# Nanobody mutations against bacterial ribosomal protein bS18

Target, small ribosomal subunit protein bS18: MRRKQRKRAKPPVDLRFDYKEPESFRSYITEHGKIIPRRVTGLNTFQQRQLTTAVKQARVLAFLPFTTKHISRGEV

Starting nanobody, numbered sequentially along the chain: QVQLVESGGGVVQAGGSLRLSCAASGSILRILLGAWYRQAPGNVRRLVAAIVPSDGFTNYEDSVRGRFTISRDNAENTVSLQMNSLKPEDTAIYYCNVLSLDLDSLDQEDSWGQGTQVTVSS

Predicted complex (target, then binder):
Amino acid sequence: MRRKQRKRAKPPVDLRFDYKEPESFRSYITEHGKIIPRRVTGLNTFQQRQLTTAVKQARVLAFLPFTTKHISRGEV
Amino acid sequence: QVQLVESGGGVVQAGGSLRLSCAASGSILRILLGAWYRQAPGNVRRLVAAIVPSDGFTNYEDSVRGRFTISRDNAENTVSLQMNSLKPEDTAIYYCNVLSLDLDSLDQEDSWGQGTQVTVSS
Repeated sequence: MRRKQRKRAKPPVDLRFDYKEPESFRSYITEHGKIIPRRVTGLNTFQQRQLTTAVKQARVLAFLPFTTKHISRGEV
Repeated sequence: QVQLVESGGGVVQAGGSLRLSCAASGSILRILLGAWYRQAPGNVRRLVAAIVPSDGFTNYEDSVRGRFTISRDNAENTVSLQMNSLKPEDTAIYYCNVLSLDLDSLDQEDSWGQGTQVTVSS
């Protein structure tokens, strides 16, 4: 018997990402900050590219820490 | 393929100034993120400054804050680093890093320059 993987809900077609608001894309990255592949996220091509851009910007501009475990204790 | 041309490095006395420039070549592109990194001998490459040109938001390494200014020339697809009050500790190879969007293909590219030496003599 195999446990069936639950399908990820499809994101809204108007979903957009803001690098200054990492909560907008937290569910689309791993706990180590790796970008989840499009086939898993269900994002369209434009949304996936925007996600990639937002994550890179957030890391370099210090809106996204090196690991997600630090976010659980942080002042915002 | 985006090519980056870095310029402005050289030898300068402590307290002096240099301006680094990084020109992105390509037909029709938009810079989504510009950054300067530096690497001193025996050390890892570290972020110095970054800018998001669309909103002008910037970040600086603590040791350069107030002395260095990153900027983007909207007309030239150029990311510049004005370095004032230079110290011997600023001696390093400086690398430009650009995330660009090709406006024709909508492809994004993360590009690095070859590096330019900055030497600050005491």

All structures and outcomes here are computed predictions, with no binding measurements behind them.

## V52L, L99A and D110E

This variant comes out far behind its parent (the best design so far) in the prediction. In the parent, CDR2's V52 nestles among target Y19, Q57 and L61, while in CDR3, L99 rests against target K56 and D110 grazes it. Leucine may crowd the first site and alanine shortens the reach to K56, but the variant has no reliable pose to check.

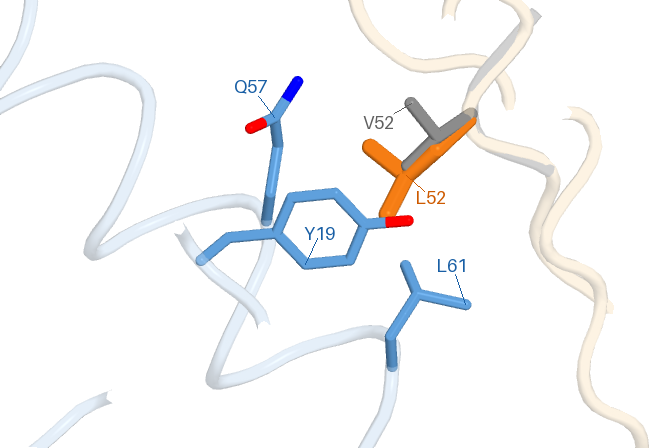
V52L overlaid on the parent's pose, with the old side chain gray, the new one orange and target Y19, Q57 and L61 blue. Only one of the repeated predictions is pictured each time, with dashes for its possible hydrogen bonds; the discussion ignores those that don't recur across predictions.

## V52I and D107N

The prediction puts this pair behind the parent. I52 keeps valine's three partners, and CDR3 position 107 has no lasting target contact either way. Isoleucine's extra carbon may fit poorly, but the contacts don't explain the drop.

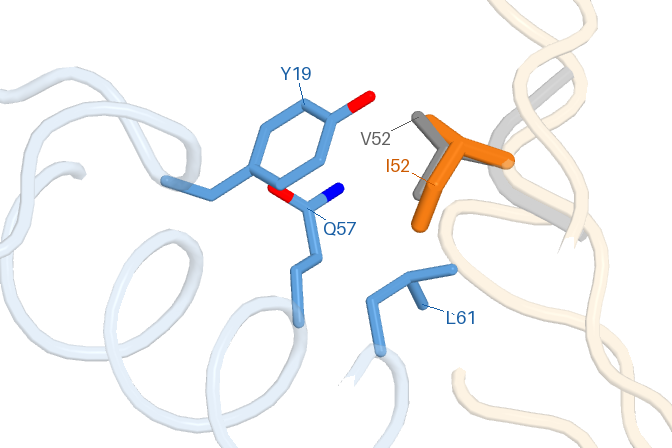
V52I beside target Y19, Q57 and L61.

## V52I, D107E and Q108L

These three also come out behind. I52 again keeps its partners, and E107 just brushes target R49. In CDR3, L108 trades glutamine's hydrogen bond with target T53 for packing against T52 and T53. Both I52 variants trail, which casts suspicion on isoleucine without isolating it.

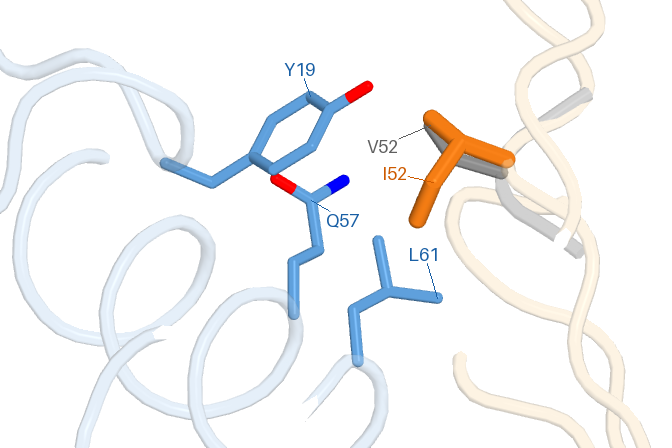
V52I with target Y19, Q57 and L61 around it.

## S105T and L106G

This variant finishes level with the parent, which stays. CDR3 position 105 remains off the interface, and G106 keeps leucine's hydrogen bond to target R49. That bond uses the binder's backbone, which probably explains why the side chain can go.

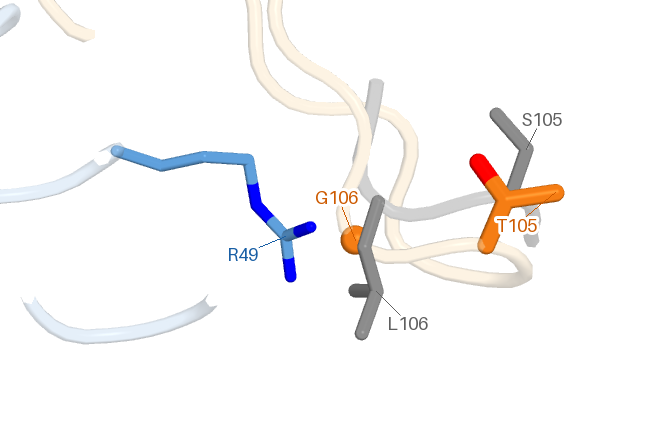
L106G and S105T near target R49.

## L33E and F57W

Here the prediction falls far behind, with no dependable pose. The parent's L33, in CDR1, lies against target Q57 and V60, and its F57, in CDR2, against target K20, L61 and F63. Burying a carboxylate beside valine is likely costly, and tryptophan's bulk may add to the trouble.

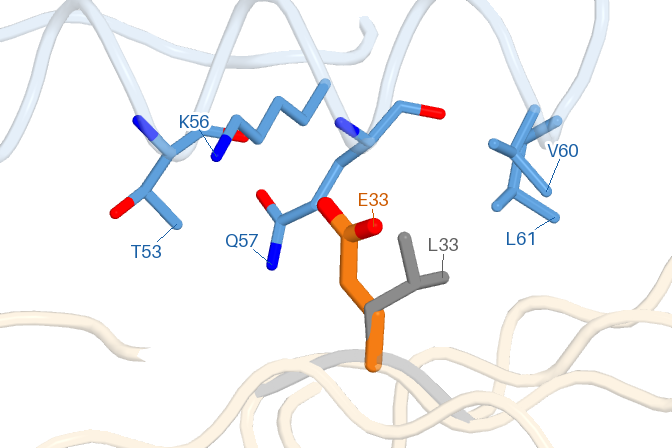
L33E overlaid on the parent's pose, near target Q57 and V60.

## V52F and L106Q

The pair lands far behind, and its placement is uncertain. Since even glycine preserves the backbone bond from position 106, the likelier problem is fitting a phenyl ring into valine's space among target Y19, Q57 and L61.

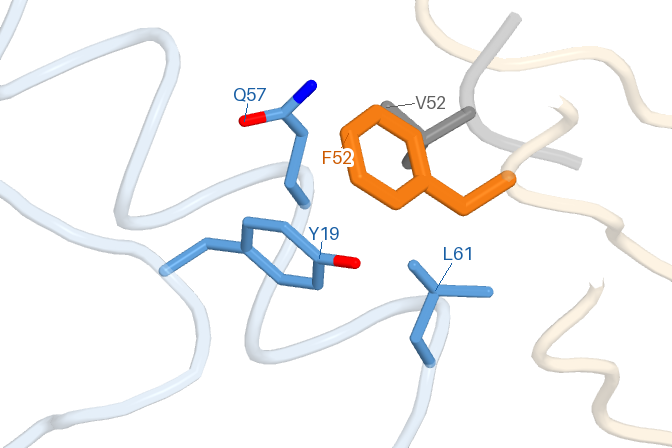
V52F next to target Y19, Q57 and L61.

## V52L and D110N

This combination comes out far behind, again without a trustworthy pose. N110 removes a negative charge near target K56, which could matter. Still, every enlargement of V52 has trailed, whatever accompanies it, suggesting little spare room there.

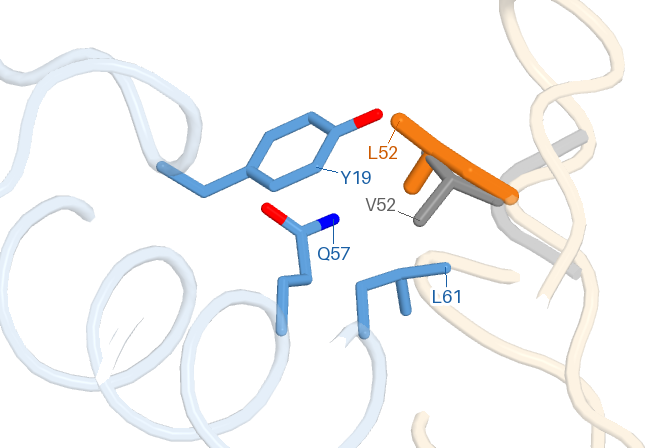
V52L overlaid on the parent's pose, among target Y19, Q57 and L61.

## L32H and D55Y

The prediction leaves this variant far behind and cannot place it reliably. In the parent, CDR1's L32 hydrogen-bonds through its backbone to target Q57. CDR2's D55 both packs against and hydrogen-bonds to target Y19, and forms a salt bridge with K20. Tyrosine cannot supply that charge, a plausible cost, though histidine may contribute.

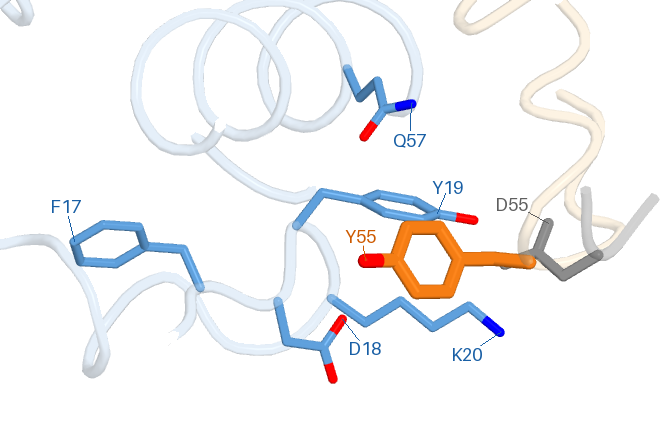
D55Y overlaid on the parent's pose, near target Y19 and K20.

## A50V and F57V

This variant comes out behind. In CDR2, V50 presses against target V60, which alanine only grazed, while V57 gives up phenylalanine's packing and merely brushes target Y19. The binder shifts, V52 loses target Q57 and L61, and binder N59 loses its hydrogen bond to the target's V60 backbone. Added bulk at 50 may be displacing its neighbors.

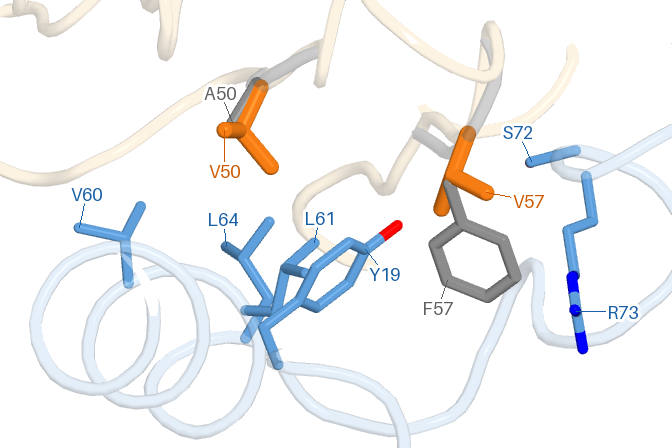
F57V and A50V near target Y19, V60 and L61, with the parent overlaid on the new pose.

## S54K, F57V and Q108L

This trio comes out ahead in the prediction and becomes the parent. CDR2 position 54 has no lasting target contact before or after, and V57 keeps only L61 of phenylalanine's partners. L108 exchanges the hydrogen bond to target T53 for packing against R49 and T52, and binder L101 also reaches R49.

Arginine's aliphatic stem and threonine's methyl can both suit leucine, so better CDR3 packing may be responsible. However, F57V and Q108L have each appeared in a trailing variant, and no single mutation can take the credit.

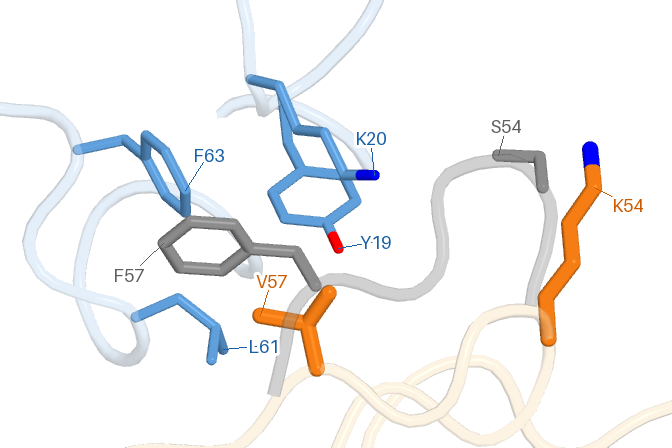
F57V and S54K, with target Y19, K20, L61 and F63.

## L29A and L103R

The prediction moves ahead again, so both mutations carry forward into the new parent. Neither position 29 in CDR1 nor 103 in CDR3 touches the target consistently, before or after, and binder L101 loses its contact with target R49. Removing two leucines might alter loop conformation, but the contacts don't account for the gain.

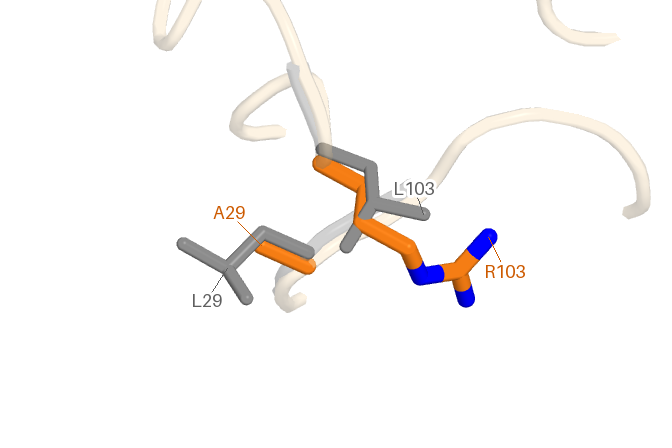
L29A and L103R, with no target residue close enough to draw.

## A50L and N59F

Against the new parent, this pair comes out far behind, with no credible pose. The parent's A50 now sits against target V60, and its N59, in CDR2, touches target L61 and hydrogen-bonds to the V60 backbone. Phenylalanine's side chain cannot make that bond, and leucine probably crowds position 50, as valine may have.

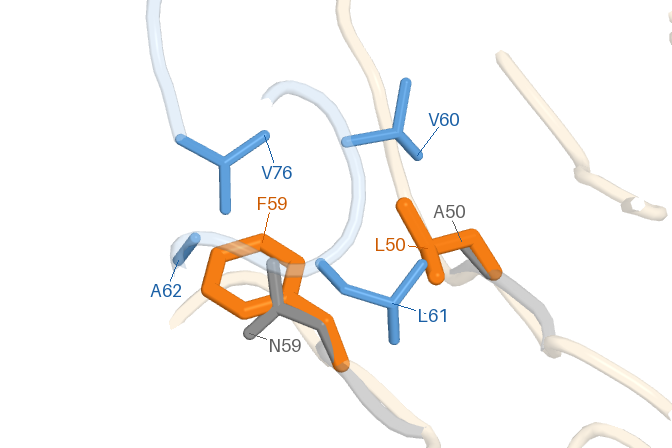
N59F and A50L overlaid on the parent's pose, near target V60, L61 and A62.

## L32V, L108I and D110N

These mutations leave the variant behind. V32 retains the parent's packing against target T53 and backbone bond to Q57. I108 only skims target R49 and T53, where leucine lay firmly against R49 and T52. N110 loses the salt bridge that D110 makes with target K56 in this parent. Either CDR3 loss could explain the result.

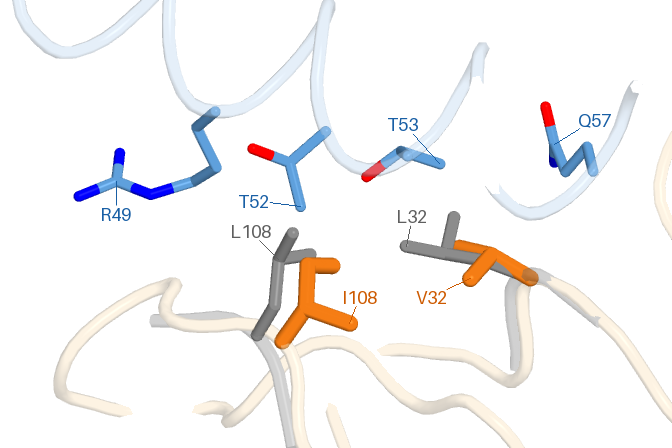
L32V and L108I beside target R49, T52, T53 and Q57.

## D55G and D110E

Behind the parent is where this pair ends up. E110 preserves the salt bridge to target K56, whereas G55 loses all of aspartate's interactions with target Y19 and K20. That points toward D55G, although the longer glutamate may carry its own cost.

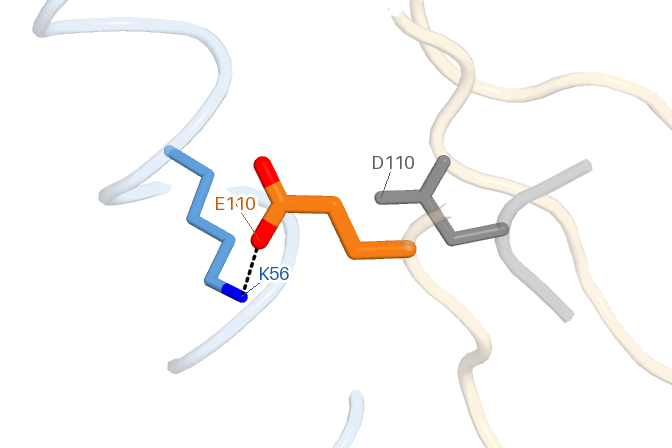
D110E beside target K56.

## L33F, L106Y and L108W

The aromatic trio comes out far behind. F33 still meets target Q57 and V60, and Y106 keeps the backbone bond to R49. W108 retains target R49 and T52, adding K56 and a hydrogen bond to T53. Binder D107 gains a salt bridge with R49, while binder L99 loses T53. These mostly richer contacts don't explain the fall, though the large rings may strain the fit.

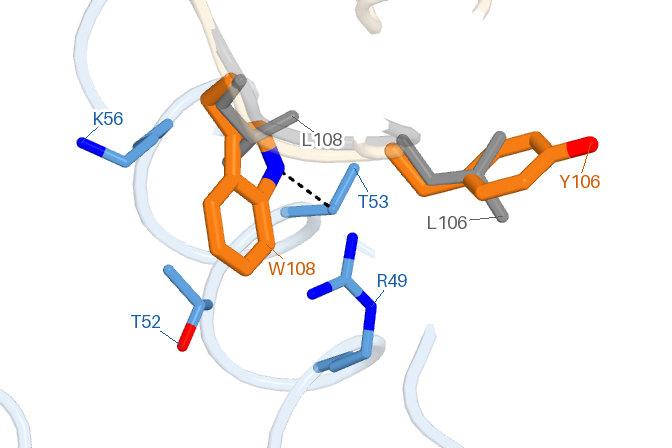
L108W and L106Y near target R49, T52, T53 and K56, with the parent overlaid on the new pose.

## L32T, L33I and T58N

The prediction ranks this variant far behind. T32 loses both target T53 and Q57, I33 adds L61 to leucine's contacts, and CDR2's N58 loses threonine's light touch on L61. The binder shifts: its V52 leaves target Y19 and Q57, and framework L47 moves from target V60 to A62. New contacts from binder Y37 and L99 apparently don't compensate. Two adjacent β-branched residues may reshape CDR1.

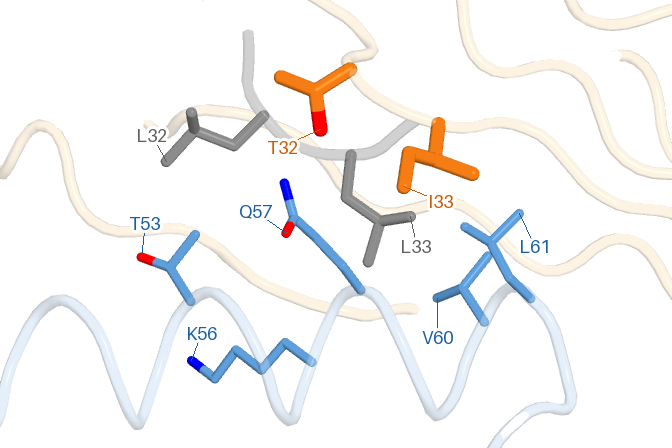
L33I and L32T near target T53, Q57, V60 and L61.

## T58P, N59F and L108A

This set comes out behind. P58 no longer grazes target L61, and F59 lies against Y19 and L61 without asparagine's bond to V60. A108 swaps leucine's packing for a backbone hydrogen bond to target K56. As the pose shifts, binder L106 gains packing against target R49, but V52 loses Q57 and L61, and V57 loses L61. The missing bond to V60 may have helped hold CDR2 in register.

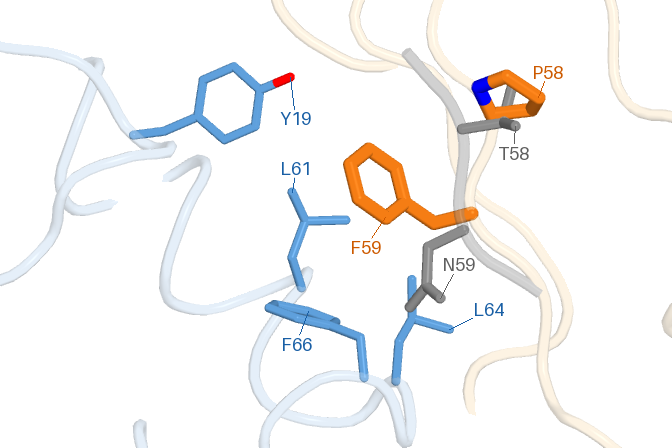
N59F and T58P near target Y19 and L61, with the parent overlaid on the new pose.

## T58D, N59R and L106F

The prediction has this variant about even with the parent, which is retained. D58 loses the faint contact with target L61. The binder's R59 keeps the bond to the V60 backbone and the L61 contact, adding A62, while F106 keeps its backbone bond to target R49. Arginine, unlike phenylalanine, can donate side-chain hydrogen bonds, which probably makes it acceptable at 59.

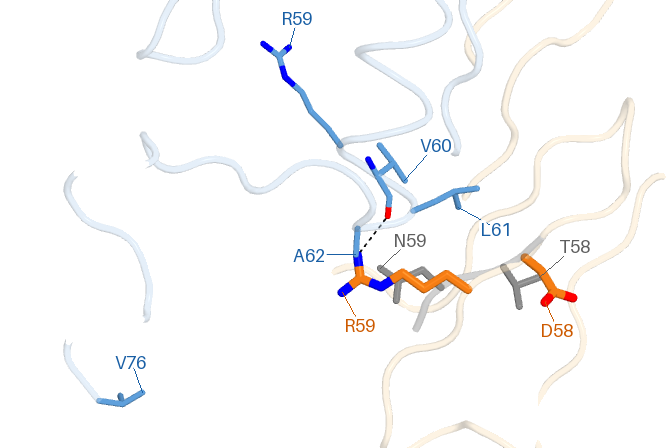
N59R and T58D near target V60, L61 and A62.

## What bS18 wants from a binder

The best design carries L29A, S54K, F57V, L103R and Q108L. It comes out far ahead of the start in the prediction, with a moderately confident interface.

Final sequence: QVQLVESGGGVVQAGGSLRLSCAASGSIARILLGAWYRQAPGNVRRLVAAIVPKDGVTNYEDSVRGRFTISRDNAENTVSLQMNSLKPEDTAIYYCNVLSLDRDSLDLEDSWGQGTQVTVSS

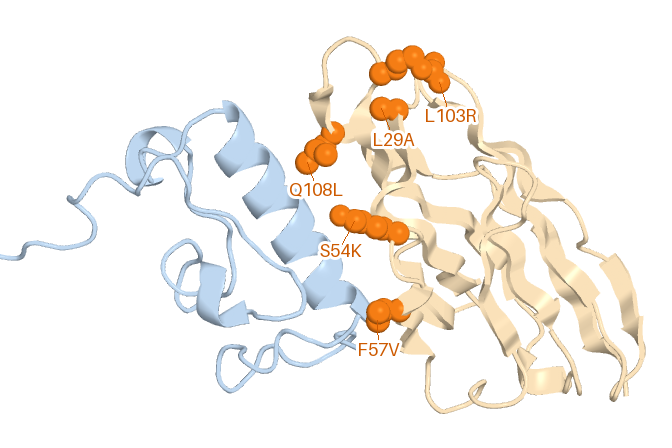
The final complex, with the target pale blue, the binder pale orange and the mutated side chains as orange spheres.

The mutations always come in groups, so preferences at single positions are inferences. The predictions favor compact hydrophobic side chains against the helical surface around target Q57, V60 and L61, supplied by binder L33, L47, A50, V52 and V57. Binder L32, L99 and L108 extend the packing across target R49, T52, T53 and K56.

Around that core, they favor aspartate at binder 55 for target Y19 and K20, an acid at 110 for K56, and a hydrogen-bond donor at 59 for the V60 backbone. Binder 32 and 106 bond through their backbones to target Q57 and R49, and 106 tolerates both glycine and phenylalanine.

The predictions argue against enlarging binder 50 or 52, replacing L33, removing the charge at 55 or 110, and putting phenylalanine at 59. Filling the interface with large aromatics also fares poorly, even when it adds contacts.